Editing an antibody Fv against a DUF3813 domain-containing protein

The target is a DUF3813 domain-containing protein from Bacillaceae.

Target sequence: MANPLFQQARETVAIAEKAQAGQVDLCPIEAMNVAKNALSSAFANSTTAEKEQLHDLQDRLDQLQ

Starting antibody, with each chain numbered sequentially: VH: QVQLQQPGTELVNPGASLKMSCKTSGYSFTFGTMHWVKQTPGQGLEWIGAIYTLNGITSYSQKFKGKATLTTDTSSSTAYMQLSSLTSEDSAVYYCARSDEDDEDYWGQGTSVTVSS VL: QIVLTQSPSSLAVSVGEKVTLSCKSSQSLFDSIRNKNSLAWYQQKSGRSPKLLLHWASTRASGVPDRFTGSGSGTDFTLTISSVKAEDLAVYYCQQKNKVPFTFGGGTKLEIK

Computed backbone of the complex, before any changes:
Amino acid sequence: MANPLFQQARETVAIAEKAQAGQVDLCPIEAMNVAKNALSSAFANSTTAEKEQLHDLQDRLDQLQ
Amino acid sequence: QVQLQQPGTELVNPGASLKMSCKTSGYSFTFGTMHWVKQTPGQGLEWIGAIYTLNGITSYSQKFKGKATLTTDTSSSTAYMQLSSLTSEDSAVYYCARSDEDDEDYWGQGTSVTVSS
Amino acid sequence: QIVLTQSPSSLAVSVGEKVTLSCKSSQSLFDSIRNKNSLAWYQQKSGRSPKLLLHWASTRASGVPDRFTGSGSGTDFTLTISSVKAEDLAVYYCQQKNKVPFTFGGGTKLEIK
Repeated sequence: MANPLFQQARETVAIAEKAQAGQVDLCPIEAMNVAKNALSSAFANSTTAEKEQLHDLQDRLDQLQ
Repeated sequence: QVQLQQPGTELVNPGASLKMSCKTSGYSFTFGTMHWVKQTPGQGLEWIGAIYTLNGITSYSQKFKGKATLTTDTSSSTAYMQLSSLTSEDSAVYYCARSDEDDEDYWGQGTSVTVSS
Repeated sequence: QIVLTQSPSSLAVSVGEKVTLSCKSSQSLFDSIRNKNSLAWYQQKSGRSPKLLLHWASTRASGVPDRFTGSGSGTDFTLTISSVKAEDLAVYYCQQKNKVPFTFGGGTKLEIK
């Protein structure tokens, strides 16, 4: 079941980036909060090896302010 | 393997509505963006709009607002586009195209719509 | 909306020749969030759907041969085919994904002599 949580984290971070860039009709703050929640859930349900990928997603999200 | 299946042809009367399908397989339908693109003979490609499957958010080209409506049905892994008030100007090939979170695109084979005049 | 102008509108080349196709945008395609240019290139063979060749101006899509390369930034973009093969007979389109609506160029028709 780790694949769905990883995919959700990847997708919501990508949506947050698009919202920040004005490329989707969604409030950037709302999109960022959704991505933060998805990342938290993915971290809670991940192996040590999987956490490295999740840190990359967290870095992308952190750059959105 | 990602596949998007569209009906090959649709013959419709002027003034009618048409709801065309884009049935997907080979990936988790919950994720990604479904784009719809119009291609007329002798013309280029026109972006109609997109729907994000995860949250149902849509974006439309202003030209197609009021003409096209995008929806999804997660239980059947199918995206839909409805075209309303059809005229001969709507005769075209319509593609669905899925973009994943890494911006890789996968295209259906297209639905050729002919609106009889 | 952003207008993409492709040139030439058509050209004919021999197998093995180098081909350079241009896509010029009415506005910068630079995405400051991702620090990349949001431009894609597609190949469409007769009777077929478009196939993604490149995205983010220069990133090859999965399975696309090395002879296809993309370059450029801002408003000027180029697709290069280093050694054309007969199978490259197609129309080539650029598309911007920087601002809605995500417009396409008018296409360049590549013919094989």

All structures here were modeled, so every effect on binding is a prediction rather than a measurement.

The first round made the edit light K97L, and the predicted effect was strongly negative. In the starting design, which served as the baseline, this CDR-L3 lysine only grazed target Q23. With leucine there, the antibody could not be placed reliably on the target. So faint a contact did not explain a loss of that size.

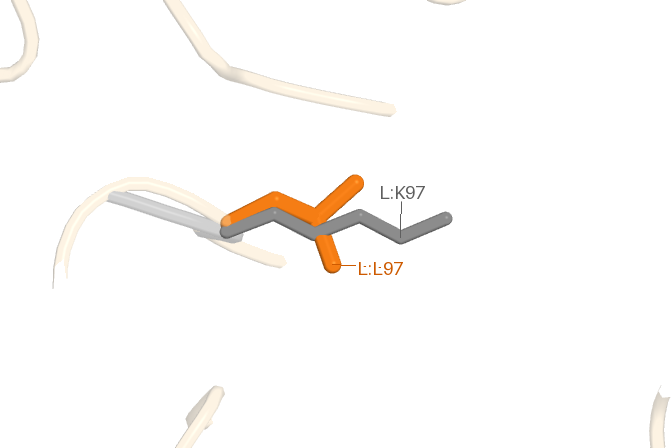
Light K97L is overlaid on the baseline pose, with the old side chain gray and the new one orange; target residues, blue in close-ups, are too distant to appear. Dashes in these pictures mark polar contacts in a single prediction; the description keeps to bonds found in a majority of the models.

Light K97H, in round 2, was also computed to be highly unfavorable. Histidine, though polar, left the binding pose just as uncertain as leucine had. The lysine may have supported the shape or charge of its own loop, a role that target contacts would not reveal.

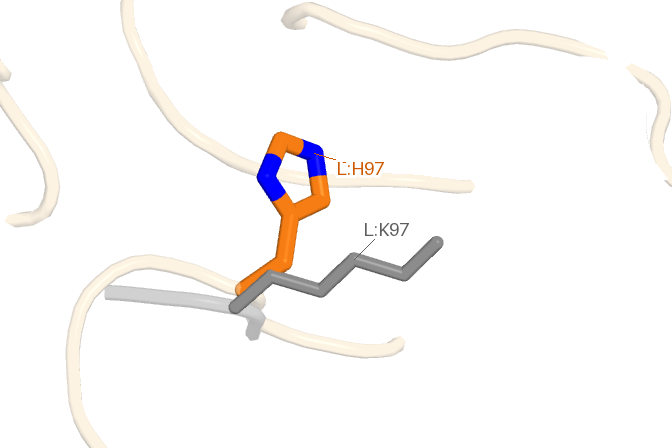
Light K97H is overlaid on the baseline pose, with no target residue near enough to draw.

Round 3 combined heavy D103Y + light D31E for a large predicted loss. Heavy D103 in CDR-H3 had formed a salt bridge with target K18, and light D31 in CDR-L1 had hydrogen-bonded to target Q23. Tyrosine removed a charge, while glutamate kept one but extended its reach. No dependable pose emerged, and neither edit could be blamed alone.

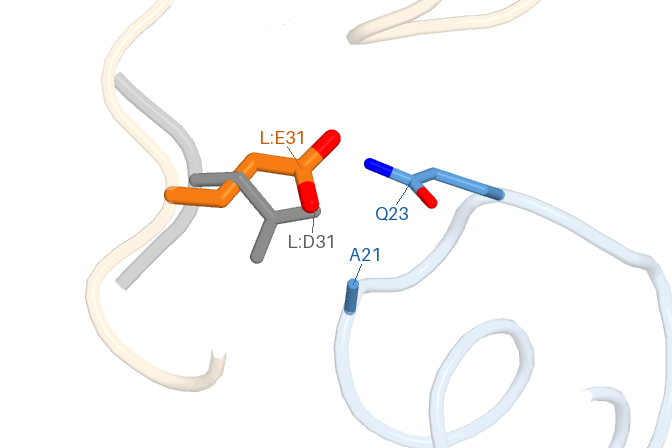
Light D31E is overlaid on the baseline pose beside target A21 and Q23.

In round 4, heavy N55V + light D31G + light N98S was predicted to be damaging. The valine, in CDR-H2, turned a marginal contact into packing against target I15, although heavy Y52 lost its hold on that residue. Glycine gave up the hydrogen bond to target Q23, and serine in CDR-L3 kept only the one made through its backbone. Light R34 also let go of Q23. A new backbone bond from light K97 apparently could not compensate for the thinner network around this glutamine.

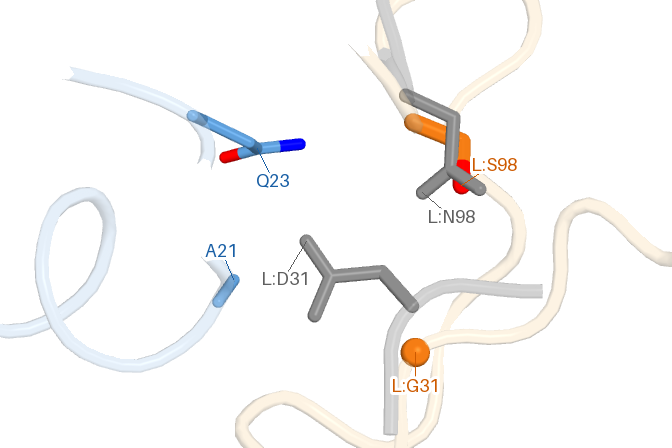
Light N98S and light D31G are shown with target A21 and Q23.

Heavy F31Y + light I33S came in round 5, with a strongly negative predicted effect. The CDR-H1 phenylalanine had lain against target Q7, Q8 and E11, and the CDR-L1 isoleucine against target E17, Q20 and A21, all helical positions. Both edits added polarity where greasy side chains had rested, which may be why the model found no convincing complex.

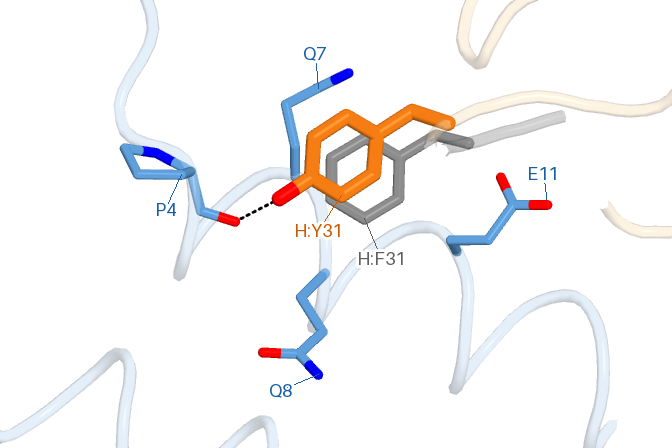
Heavy F31Y is shown with target P4, Q7, Q8 and E11.

Round 6 tried heavy F31M + heavy E101H + light I33L, computed to be very unfavorable. Methionine retained only target Q7 of the ring's partners. Histidine in CDR-H3 hydrogen-bonded to target E11 and touched A14, but the salt bridges from heavy E101 and D102 to target R10 disappeared. Leucine reached target L64 and kept E17 while leaving Q20 and A21. Staying hydrophobic at heavy 31 and light 33 did not preserve the contacts, suggesting that shape mattered too.

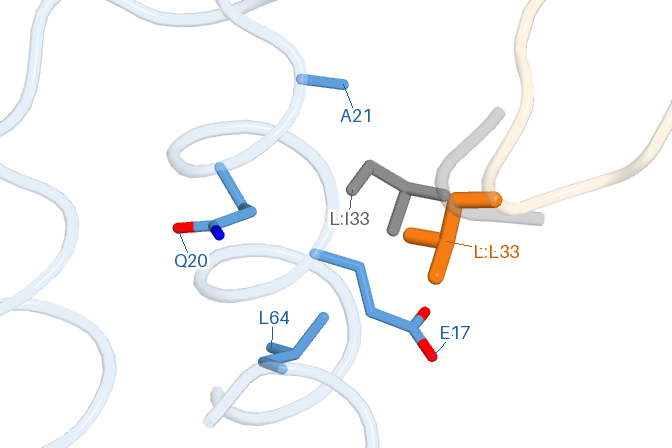
Light I33L is shown with target E17, Q20, A21 and L64.

For heavy E101R alone, in round 7, the predicted loss was large. The glutamate had paired with target R10 while sitting close to the like charge of target E11. Arginine could in principle have paired with E11, but it would also have brought a long, positive side chain toward R10. The resulting pose was too uncertain to interpret.

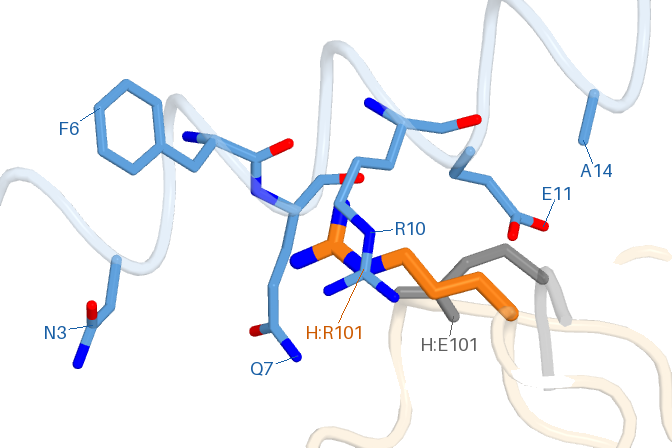
Heavy E101R is overlaid on the baseline pose among target N3, F6, Q7, R10, E11 and A14.

Round 8, heavy Y52F + light K97N, had a negative predicted effect. Phenylalanine in CDR-H2 covered target I15, K18 and V24 as tyrosine had, and asparagine brushed target Q23 as lysine had. The differences lay elsewhere. Heavy G32 lost its backbone hydrogen bond to target E11, and the salt bridges from heavy E101 and D103 broke, perhaps outweighing new contacts with the target's G22–L26 loop.

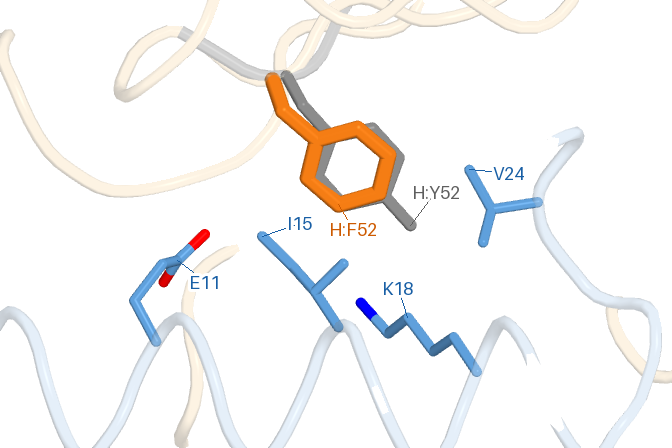
Heavy Y52F is shown with target E11, I15, K18 and V24.

Light R34Q, in round 9, was predicted to be severely damaging. This CDR-L1 arginine had leaned on target E17 and K18, formed a salt bridge with E17 and hydrogen-bonded to target Q23. The shorter, neutral glutamine yielded no trustworthy pose. Arginine's charge and reach probably let it grip the helix and the neighboring loop at once.

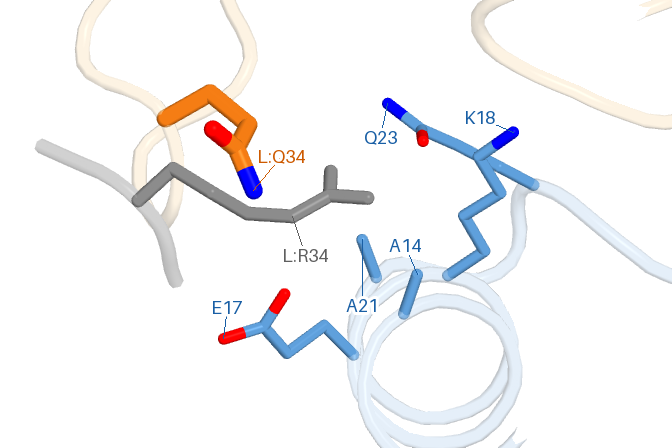
Light R34Q is shown with target A14, E17, K18, A21 and Q23.

Round 10 brought heavy Y52V + heavy S99T + heavy E101I, a predicted gain. Valine kept only target I15 of the tyrosine's partners, and position 99 in CDR-H3 made no stable target contact before or after. Isoleucine still rested against target R10, giving up the salt bridge but removing the negative charge beside target E11. Heavy D103 lost its salt bridge to target K18 as well, so neither ion pair was indispensable.

Meanwhile, heavy S59 hydrogen-bonded to the backbone of target D25, and light V100 made a backbone-to-backbone bond with target G22 and settled against Q23. Less repulsion and a closer fit to the loop may have helped, though no edit was isolated. All three entered the baseline.

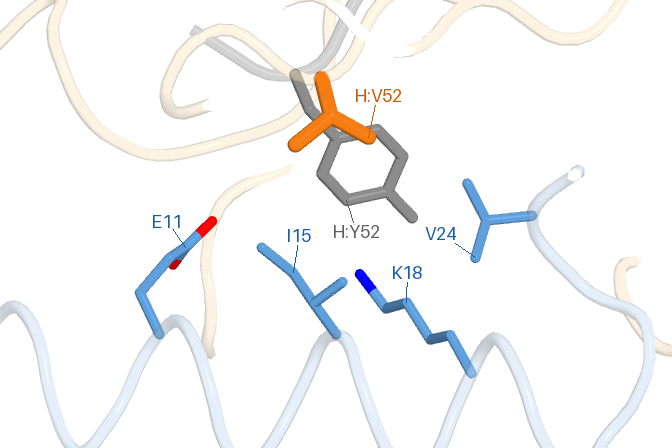
Heavy Y52V is shown with target E11, I15, K18 and V24.

In round 11, light V100I was computed to be favorable. The CDR-L3 isoleucine kept the contact with target Q23 and extended to target V24, although the backbone bond to G22 dropped out. Its extra carbon plausibly covered more of the loop's nonpolar surface. The edit was carried forward.

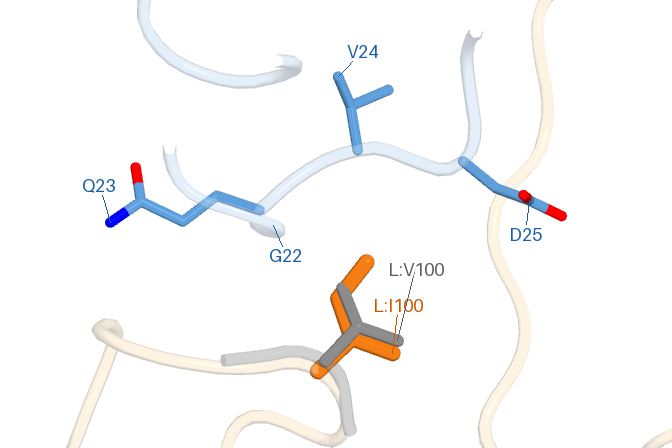
Light V100I is shown with target G22, Q23, V24 and D25.

The predicted effect of heavy T33W + heavy V52F, in round 12, was sharply negative. The CDR-H1 threonine had hardly reached target K18, whereas tryptophan pressed against K18 and V24. Phenylalanine added target E11 to the contact with I15. However, heavy G32 lost its bond to E11, as it had with F52 in round 8, and light R34 sat near the like charge of K18. The bulky rings may have displaced their neighbors, so more contact need not mean a better fit.

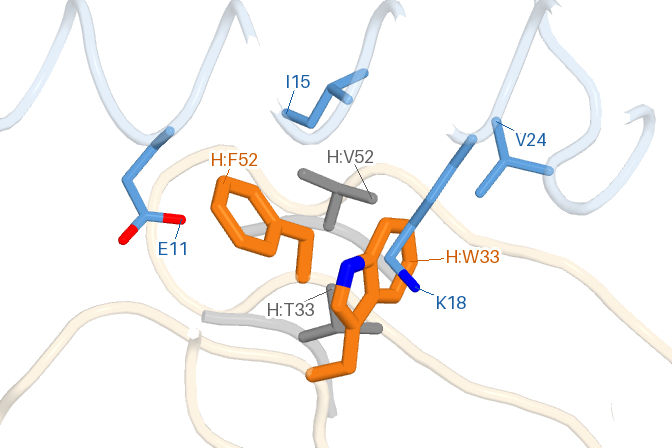
Heavy V52F and heavy T33W are shown with target E11, I15, K18 and V24.

Round 13 paired heavy I57L + light N98Y and gave a large predicted loss. Leucine in CDR-H2 kept the isoleucine's contact with target L26 and added V24, while tyrosine preserved the backbone hydrogen bond to target Q23. These contacts did not account for the result.

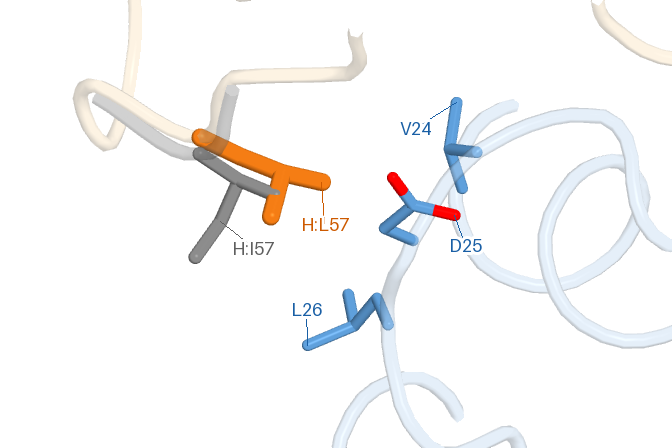
Heavy I57L is shown with target V24, D25 and L26.

Light S32K, in round 14, was predicted to be tolerated, with essentially no change. Neither serine nor lysine at this CDR-L1 position engaged the target consistently, which probably left room for the added length and charge. The baseline kept serine.

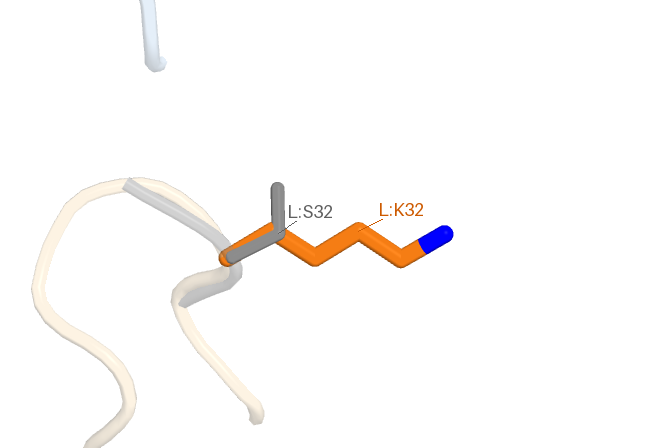
Light S32K is shown with no target residue close enough to draw.

Round 15 introduced heavy T53P + heavy N55L and was predicted to be advantageous. The asparagine had only skimmed target I15 and L26, whereas leucine made a hydrophobic contact with target V34 in a helix. Position 53 had no lasting target contact with either residue, though proline may have stiffened CDR-H2. Heavy I101 also gained contact with target E11, and light I100 recovered the backbone bond to target G22. Both edits joined the baseline, their separate contributions unknown.

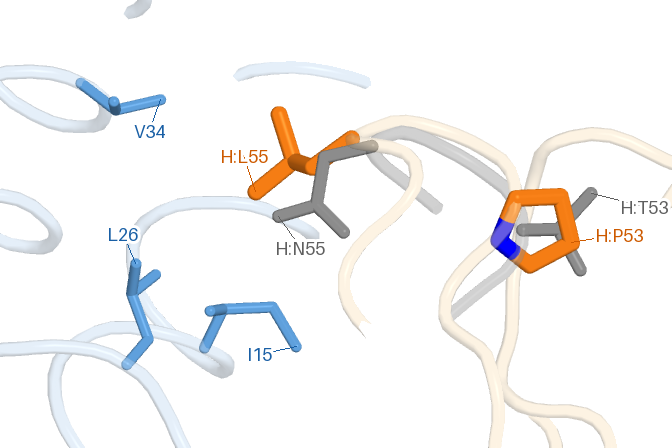
Heavy N55L and heavy T53P are shown with target I15, L26 and V34.

Light I33D, in round 16, was computed to be unfavorable. Isoleucine had by then nestled among target E17, Q20, A21 and L64. Aspartate lost A21 and only grazed the rest. A short, charged side chain was probably a poor match for this partly nonpolar patch, especially beside the negative E17.

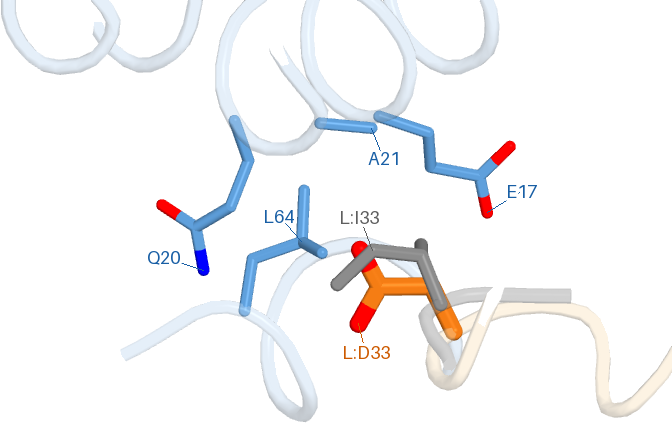
Light I33D is shown with target E17, Q20, A21 and L64.

With heavy L55K + heavy D102S + light F102L, round 17 produced a large predicted loss. Heavy L55 had rested on target V34, heavy D102 had scarcely touched target R10, and light F102 in CDR-L3 had lain against target Q23. The variant could not be positioned with confidence. Placing a charge at a hydrophobic contact or removing the ring beside Q23 could each have contributed.

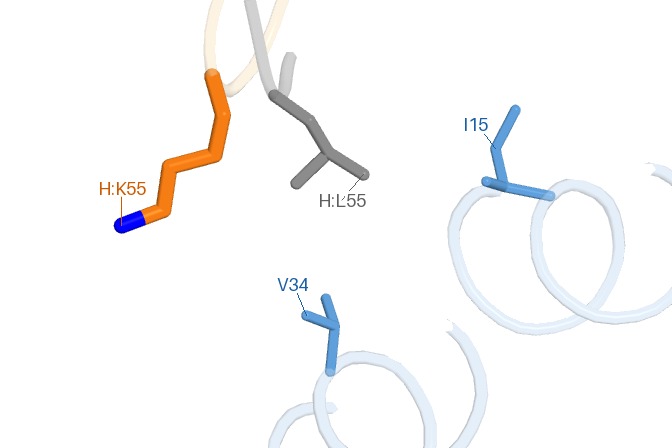
Heavy L55K is overlaid on the baseline pose near target I15 and V34.

In round 18, heavy S59Y + light K99R had a negative predicted effect. Tyrosine in CDR-H2 exchanged the serine's hydrogen bond to the target D25 backbone for packing against V24 and D25. Arginine in CDR-L3 lost the lysine's bond to the target A21 backbone and found no regular partner. Heavy L55 shifted from target V34 to I15, heavy V52 left I15, and light R34 lost its salt bridge to target E17. The larger residues seemed to unsettle the surrounding fit.

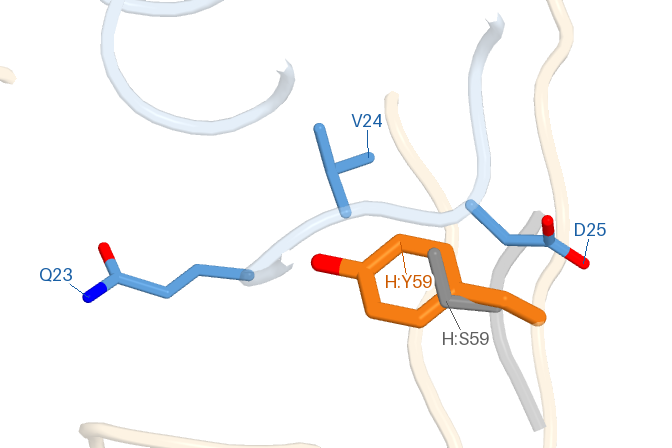
Heavy S59Y is shown with target Q23, V24 and D25.

The best design was therefore the baseline from round 15, carrying heavy Y52V + T53P + N55L + S99T + E101I and light V100I. Its interface was modeled with confidence, and its predicted gain over the start was large.

Final antibody: VH: QVQLQQPGTELVNPGASLKMSCKTSGYSFTFGTMHWVKQTPGQGLEWIGAIVPLLGITSYSQKFKGKATLTTDTSSSTAYMQLSSLTSEDSAVYYCARTDIDDEDYWGQGTSVTVSS VL: QIVLTQSPSSLAVSVGEKVTLSCKSSQSLFDSIRNKNSLAWYQQKSGRSPKLLLHWASTRASGVPDRFTGSGSGTDFTLTISSVKAEDLAVYYCQQKNKIPFTFGGGTKLEIK

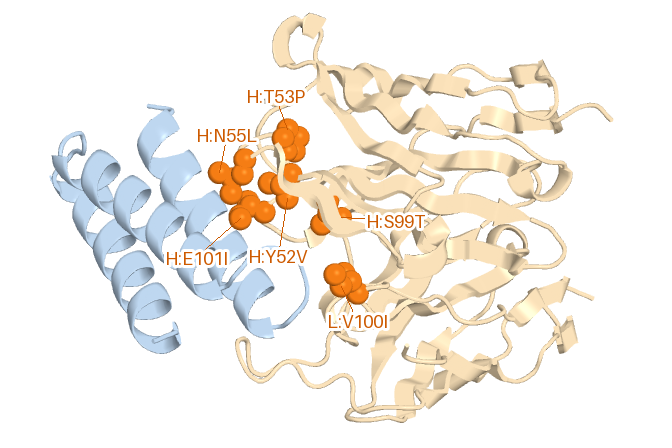
The whole final complex is shown with the target pale blue, the antibody pale orange and side chains that differ from the start as orange spheres.

For this target, the predictions favored well-fitted nonpolar side chains along the helices. These were heavy F31 against target Q7, Q8 and E11, heavy L54 against Q8, heavy I101 against R10 and E11, heavy V52 against I15, and heavy L55 against V34. Light I33 served the same role against target E17, Q20, A21 and L64. Polar anchors came from the backbone of heavy G32 at target E11 and from the long, positive light R34, which joined target E17 and Q23.

At the target's loop, the predictions favored hydrogen bonds flanked by hydrophobic cover. Light D31 and the backbone of light N98 bonded to target Q23, while light K99, light I100 and heavy S59 bonded to the backbone of target A21, G22 and D25, respectively. Light I100 and F102 covered target Q23, and heavy I57 covered target L26.

Single edits argued against replacing light K97 or R34, putting arginine at heavy 101, or putting aspartate at light 33. Combined edits suggested, less firmly, avoiding added bulk at heavy 33, 52 and 59, a charge at heavy 55, and the loss of hydrogen bonds to target Q23.